# Editing a minibinder against a Chloroflexota HTH protein

The target was an HTH domain-containing protein from Chloroflexota.

Target sequence: MFGNKQRKQERLQEIAEVLQQHEAISQAALARQLQMNRATLHKDLADLEKAGILLAEDDAGRLSLFSWRRRR

Starting binder: SFEEEIDRRIAEAIREAASGKKRPSKKRLRNAIAAELRRILKDPRAKDYRSEIEEDIELLKSGKEASGVLEIGGKPLRYLAQ

Predicted complex (target, then binder):
């Protein structure tokens, strides 16, 4: 069978894609949109950060993807 | 190259700003990058990049980010399992 790593990678990609669609989103709203358990989402967000995705959080606790590239 | 050194120094400034127990705010990240760019401007090698670096600092101060959609290394996220 295909390994659990491939299914997890697909889930992490989906989470990142939803984060890209919002300027800022709460973890509760993110879990609702993804139809995910909150505890699972919490762990997956940590896994995204371990993979090098940078998450920012505002004073209301809403998450954003942060990126910066030097302009050419 | 000096450009690669700039990239390394900015990556390190981001990592340090993000090293706390709590996720950083966008403002904290922008400030860390701008501060490092100001330090880079002190290097004589930066003279050929001065206007580009100063423009980047102004964009960071205004809250306007000059980046497009972030993709890790320009590759799909399917490599995250490693």
């Amino acid at each position: 069978m295909f390994g659990n790593k491939q299914r997890k990678q697909e889930r992490l990609q989906e989470i990142a894609e939803v984060l890209q669609q919002h300027e800022a989103i709460s973890q509760a709203a993110l879990a609702r949109q993804l139809q995910m358990n909150r505890a699972t989402l919490h762990k997956d967000l940590a896994d995204l950060e371990k993979a090098g995705i940078l998450l920012a959080e505002d004073d209301a606790g809403r998450l954003s993807l942060f990126s910066w590239r030097r302009r050419r | 190259s000096f450009e690669e050194e700039i990239d390394r120094r900015i990556a390190e400034a981001i990592r340090e700003a993000a090293s706390g127990k709590k996720r950083p705010s966008k403002k904290r990240l922008r400030n860390a990058i701008a501060a490092e760019l100001r330090r880079i401007l002190k290097d004589p090698r930066a003279k050929d990049y001065r206007s580009e670096i100063e423009e980047d600092i102004e964009l960071l101060k205004s809250g306007k980010e000059a980046s497009g959609v972030l993709e890790i290394g320009g590759k799909p996220l399917r490599y995250l399992a490693q």

All structures and binding effects described here were predicted by computer, not measured.

## Around the target's C-terminal tail

The first design paired L37Y with S67P and came out ahead of the starting binder in the prediction, becoming the reference. In binder helix 2, L37 had only grazed target W68, whereas tyrosine lay against it and formed a hydrogen bond, as an aromatic ring with a hydroxyl can. The loop proline made only light contact with target S67 and R69. The pose also shifted, bringing binder I72 against target L12 and Q13. Tyrosine looked the likelier contributor, but neither edit was tested alone.

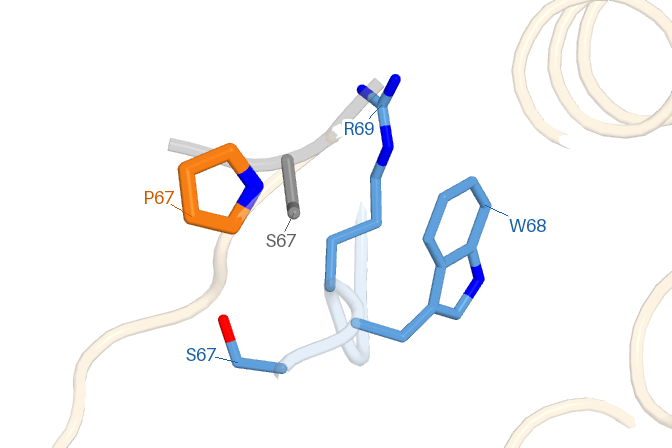
S67P near target S67, W68 and R69, with the old side chain gray, the new one orange and target residues blue. Each close-up shows one of several predicted models, with close polar atoms joined by dashes; a bond that most other predictions lack is treated as absent in the text.

E3D, E52L, E54A and G73D together scored above the reference. In binder helix 1, E3 had just brushed target R71, but the shorter aspartate formed a salt bridge and a backbone hydrogen bond with target R70. In helix 3, L52 found a contact its predecessor lacked, against target R72, whose long side chain offers some nonpolar surface. Binder position 54 stayed out of contact, while loop residue D73 bonded backbone to backbone with target A51. All four edits were carried forward, their separate contributions unknown.

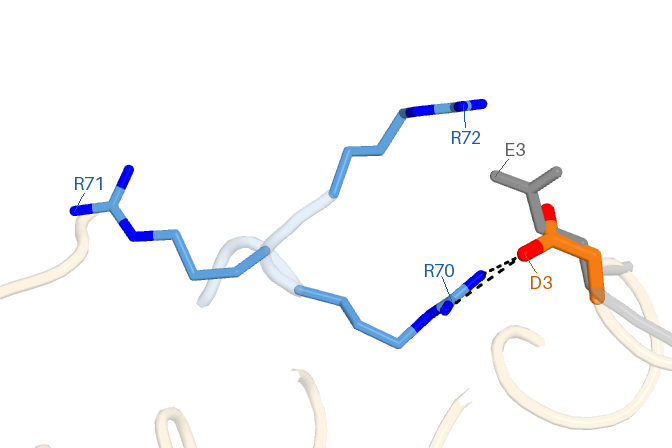
E3D beside target R70, R71 and R72.

With D7Y and D56Q, predicted affinity was far lower. Binder D7 had formed a salt bridge with target R70, and D56, in helix 3, had rested against target W68 and R71 while hydrogen bonding to the latter's backbone. The model could not place the variant reliably, so its contacts were unknown. Removing two negative charges beside an arginine-rich tail was a plausible cause.

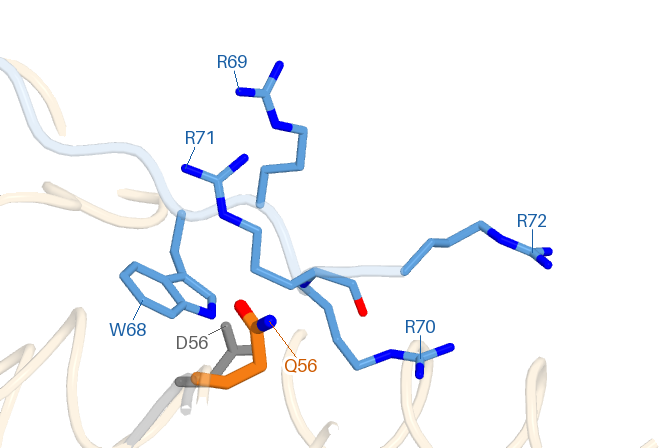
D56Q, with the variant laid onto the earlier design's pose, beside target W68 through R72.

## The binder's terminus and long loop

Q82R left the prediction essentially unchanged and was not kept. The binder's terminal glutamine had no lasting contact, and arginine merely skimmed target Q21, suggesting that this position contributed little.

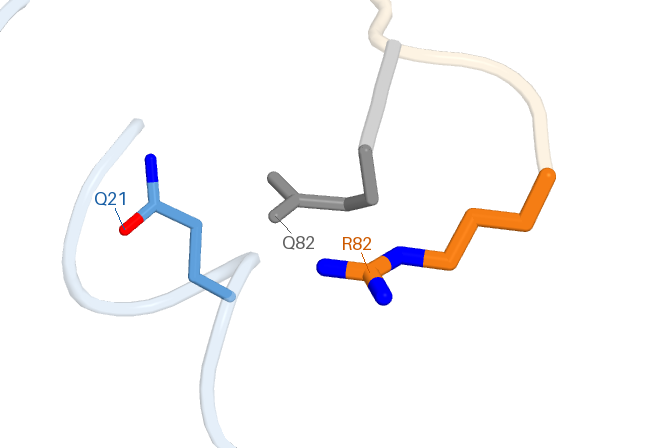
Q82R near target Q21, with the old binder laid onto the new pose.

The A66N design scored level with the reference, so alanine stayed. Both residues, in the binder's long loop, sat against target W68 and bonded backbone to backbone with target R69. Asparagine added a hydrogen bond to that same backbone without evident benefit, perhaps because a polar group gives up bonds to water to make one.

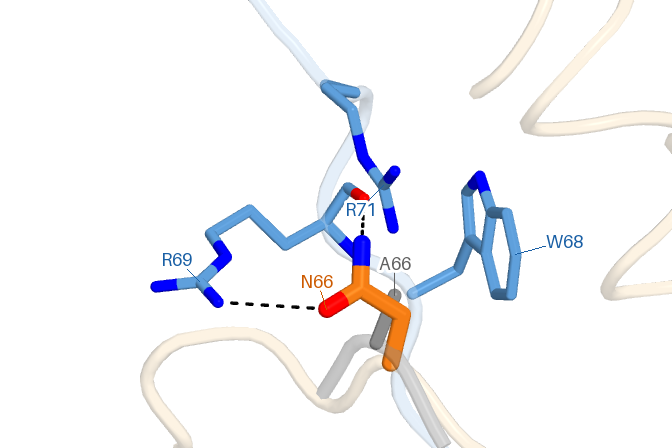
A66N beside target W68, R69 and R71.

## The hydrophobic surfaces

A design combining Y37L, L60R, P67G and I72L fell far behind in the prediction. Leucine at binder position 37 lost tyrosine's hold on target W68 and R70, and the charged R60 only grazed the tryptophan that L60 had leaned on. G67, like the proline, made little contact. Binder I72 had nestled among target Q9, L12, Q13, L48 and I53, with a backbone hydrogen bond to Q9, but the differently branched leucine kept only faint contacts. With both regions weakened, no single edit could be blamed.

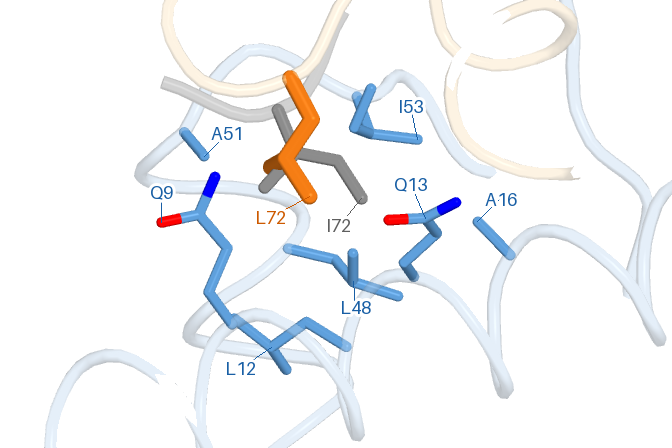
I72L among target Q9, L12, Q13, A16, L48, A51 and I53.

L29V with L60A was less likely to bind, by the model. In binder helix 2, L29 had spanned target L54 and F66, while the shorter valine reached only F66. Binder A60 still met target W68, though with less side chain to offer, and I72 lost its hydrogen bond to target Q9. Thinner hydrophobic cover may explain the decline.

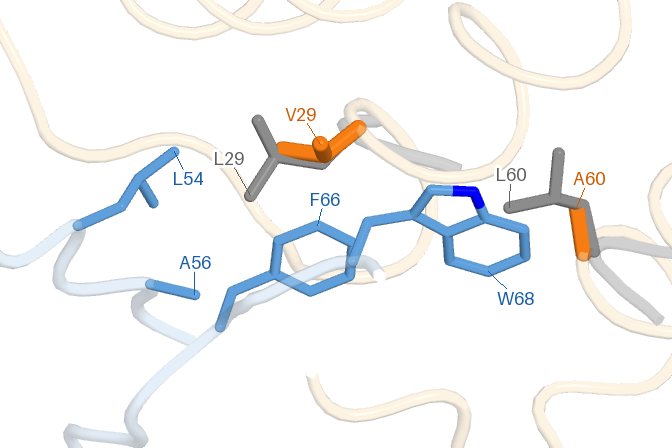
L29V and L60A with target L54, A56, F66 and W68.

## Beside the target's tryptophan and arginines

Next came D3E, Y37L, D56E and P67S, which scored far below the reference. Binder E3 and L37 made no steady contacts, giving up the links from D3 to target R70 and from Y37 to target W68 and R70. The longer E56 hydrogen bonded to target W68 but lost R71, and position 67 stayed peripheral. The pose shifted too. Although the charges were preserved, side-chain length and shape appeared to matter around the tail.

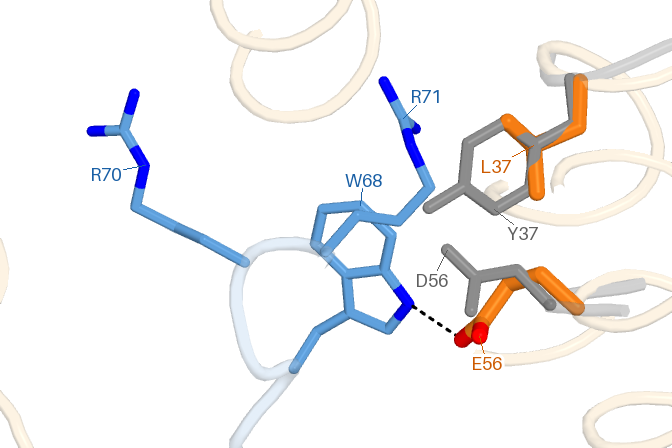
D56E and Y37L beside target W68, R70 and R71.

K64G raised predicted affinity, and this design became the reference. The binder's loop lysine had made no stable contact, and glycine only brushed target W68. Elsewhere, binder L52 gained target R71 while K26 lost target S64. These contacts did not clearly explain the gain. Glycine may have let the loop bend more comfortably, or removing a positive charge near the target's arginines may have helped.

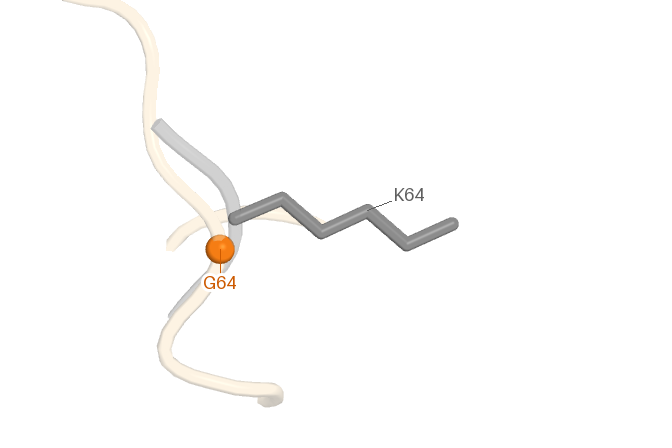
K64G, with no target residue close enough to be drawn.

The pair D3E and D56S came out behind in the prediction. Binder D3 had been forming salt bridges with target R70 and R72, and glutamate held neither. Nearby, binder D7 lost the same partners and I6 lost target R70. Serine at 56 still met target W68 but no longer bonded to the R71 backbone. The tail thus seemed to loosen from binder helices 1 and 3 together.

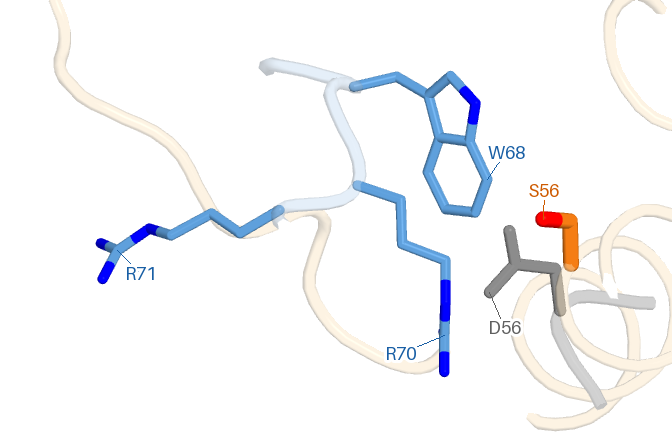
D56S beside target W68, R70 and R71.

L52M made no real difference to the prediction and was dropped. Leucine in binder helix 3 had touched target R71 and R72, and methionine retained just R72. Either nonpolar side chain apparently sufficed.

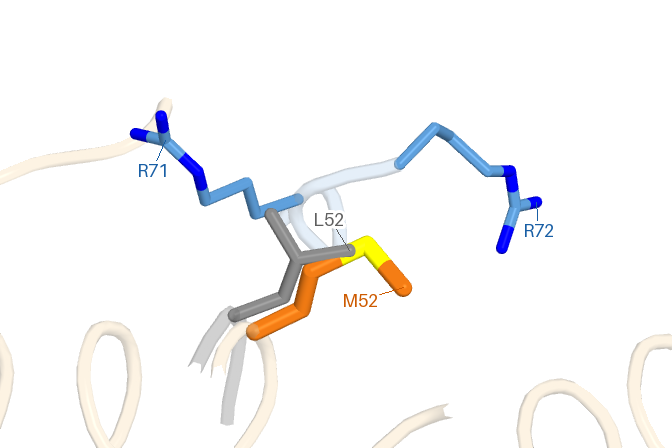
L52M beside target R71 and R72.

For D56S, A66V, P67S and L70Y, the model made binding far less likely. Binder S56 again lacked the bond to target R71. In the loop, V66 stayed against target W68 but exchanged its backbone bond with target R69 for one with target S67, while binder position 67 remained marginal. The bulkier Y70 kept target I53 and S67, lost Q20, and hydrogen bonded to the backbone of target F66 and S67. Further along, binder I72 lost target I53, and D73 lost its bond to target A51. The new bonds may have come at the cost of the loop's overall fit.

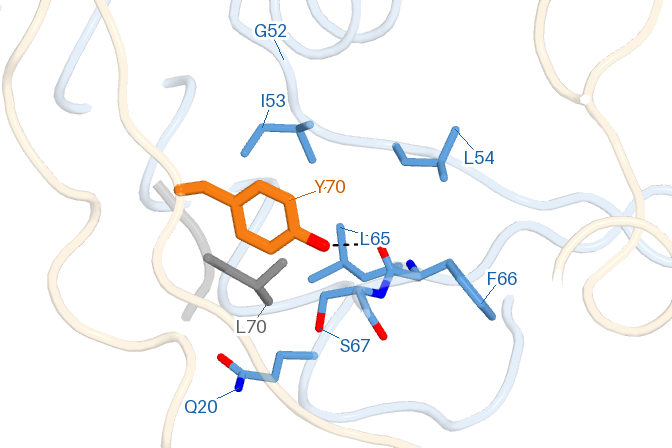
L70Y among target Q20, G52, I53, L54, L65, F66 and S67.

D56G alone scored below the reference. Glycine hardly reached target W68 and lost the hydrogen bond to the R71 backbone, while binder D73 also let go of target A51. This isolated edit supported a role for aspartate at 56, although glycine's tendency to destabilize helices could have contributed.

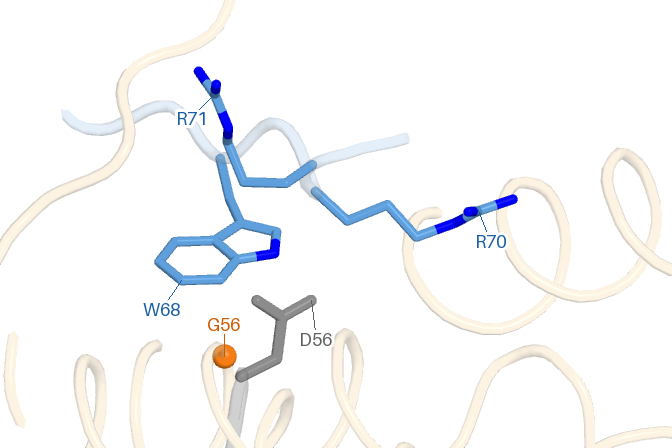
D56G near target W68, R70 and R71.

## The target's first helix and central strand

With L77V and Y79R, predicted affinity held about steady, and the reference stayed. Near the binder's C-terminus, valine kept target A16 but lost Q20, and arginine gave up tyrosine's contact with target E17, only grazing Q20. Binder R78 gained a salt bridge to target E10, possibly offsetting those losses.

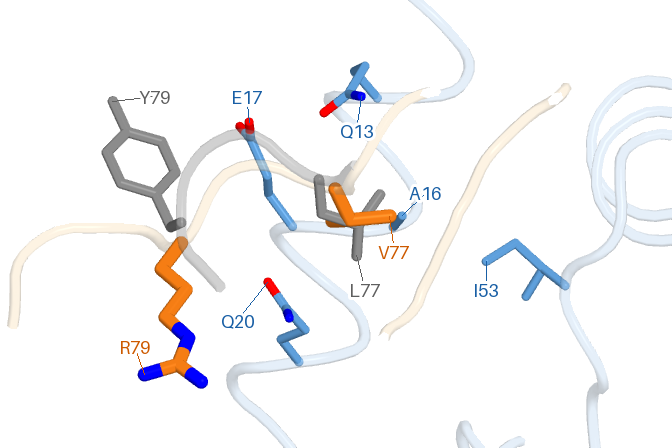
L77V and Y79R with target Q13, A16, E17, Q20 and I53.

S25N scored about the same as the reference and was not adopted. The binder's loop serine had lightly touched target A56 and E57. Asparagine extended that to target D58 and D59, but such glancing contacts seemed to add little.

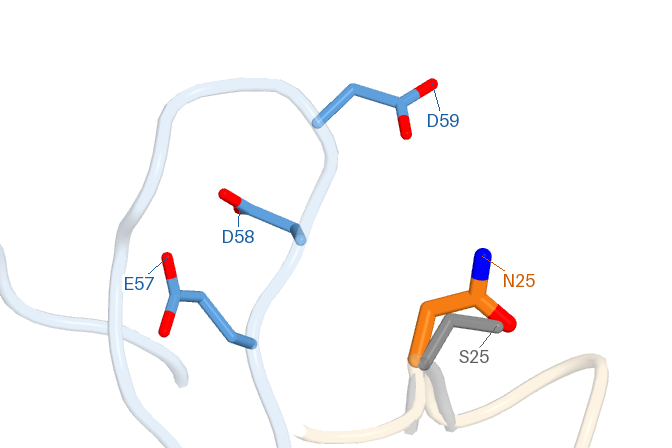
S25N near target E57, D58 and D59.

Together, L60I, G64A, E71S and I72L lowered predicted affinity. Binder I60 still met target W68, A64 brushed it as glycine had, and S71 lost glutamate's faint contacts with target A51 through I53. The clearest change was at binder 72, where leucine kept target L12 but lost Q13, L48, I53 and the bond to Q9. Binder D73 also left target A51. Leucine had now fitted this site poorly twice, though always alongside other edits.

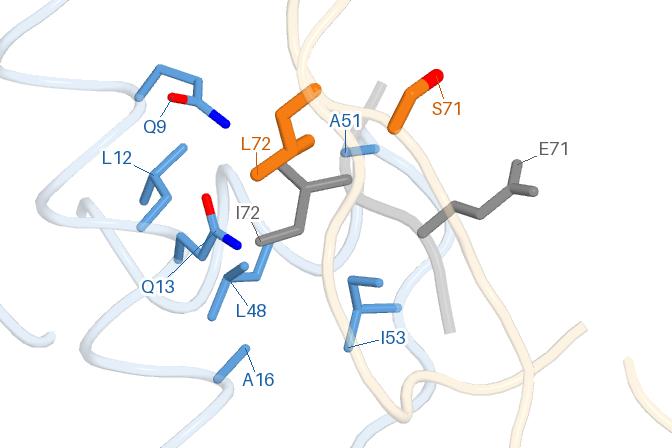
I72L and E71S with target Q9, L12, Q13, A16, L48, A51 and I53.

## What this target wants

The best design overall was the K64G reference, which also carried E3D, L37Y, E52L, E54A, S67P and G73D. It came out far ahead of the starting binder in the prediction, with a confidently modelled interface.

Final binder: SFDEEIDRRIAEAIREAASGKKRPSKKRLRNAIAAEYRRILKDPRAKDYRSLIAEDIELLKSGGEAPGVLEIDGKPLRYLAQ

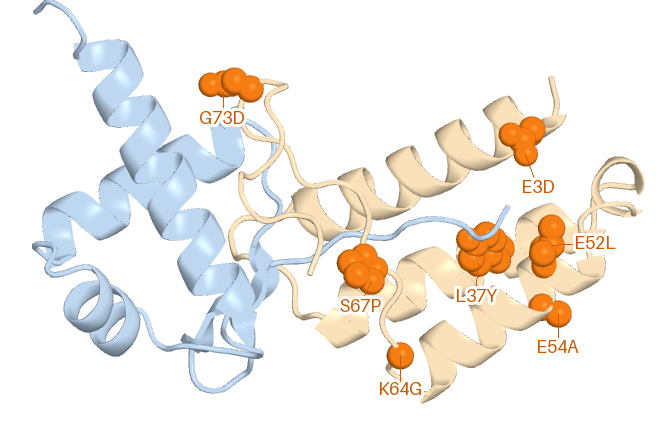
The final complex, target pale blue and binder pale orange, with side chains that differ from the start shown as orange spheres.

The predictions favored a binder that gripped the target's tail. Target W68 was surrounded by binder Y37 and the nonpolar I33, L59, L60 and A66. Target R70 through R72 suited acidic partners: aspartates at binder 3, 7 and 56, plus E55, with leucine or methionine at 52. Glycine was preferred to lysine at binder 64.

Elsewhere, the favored designs had leucine at binder 29 against target L54 and F66, leucine at 70 against target I53, and isoleucine at 72 among target L12, L48 and I53, with binder D73 bonded to target A51. Binder R23 formed salt bridges with target E49 and E57, but was never varied.

The predictions argued against replacing D56 and, less directly because edits were bundled, against lengthening D3, removing D7 or Y37, shrinking L29 or L60, and putting leucine at 72. Extra light contacts at binder 25 and 82, or an extra hydrogen bond at 66, brought no predicted gain.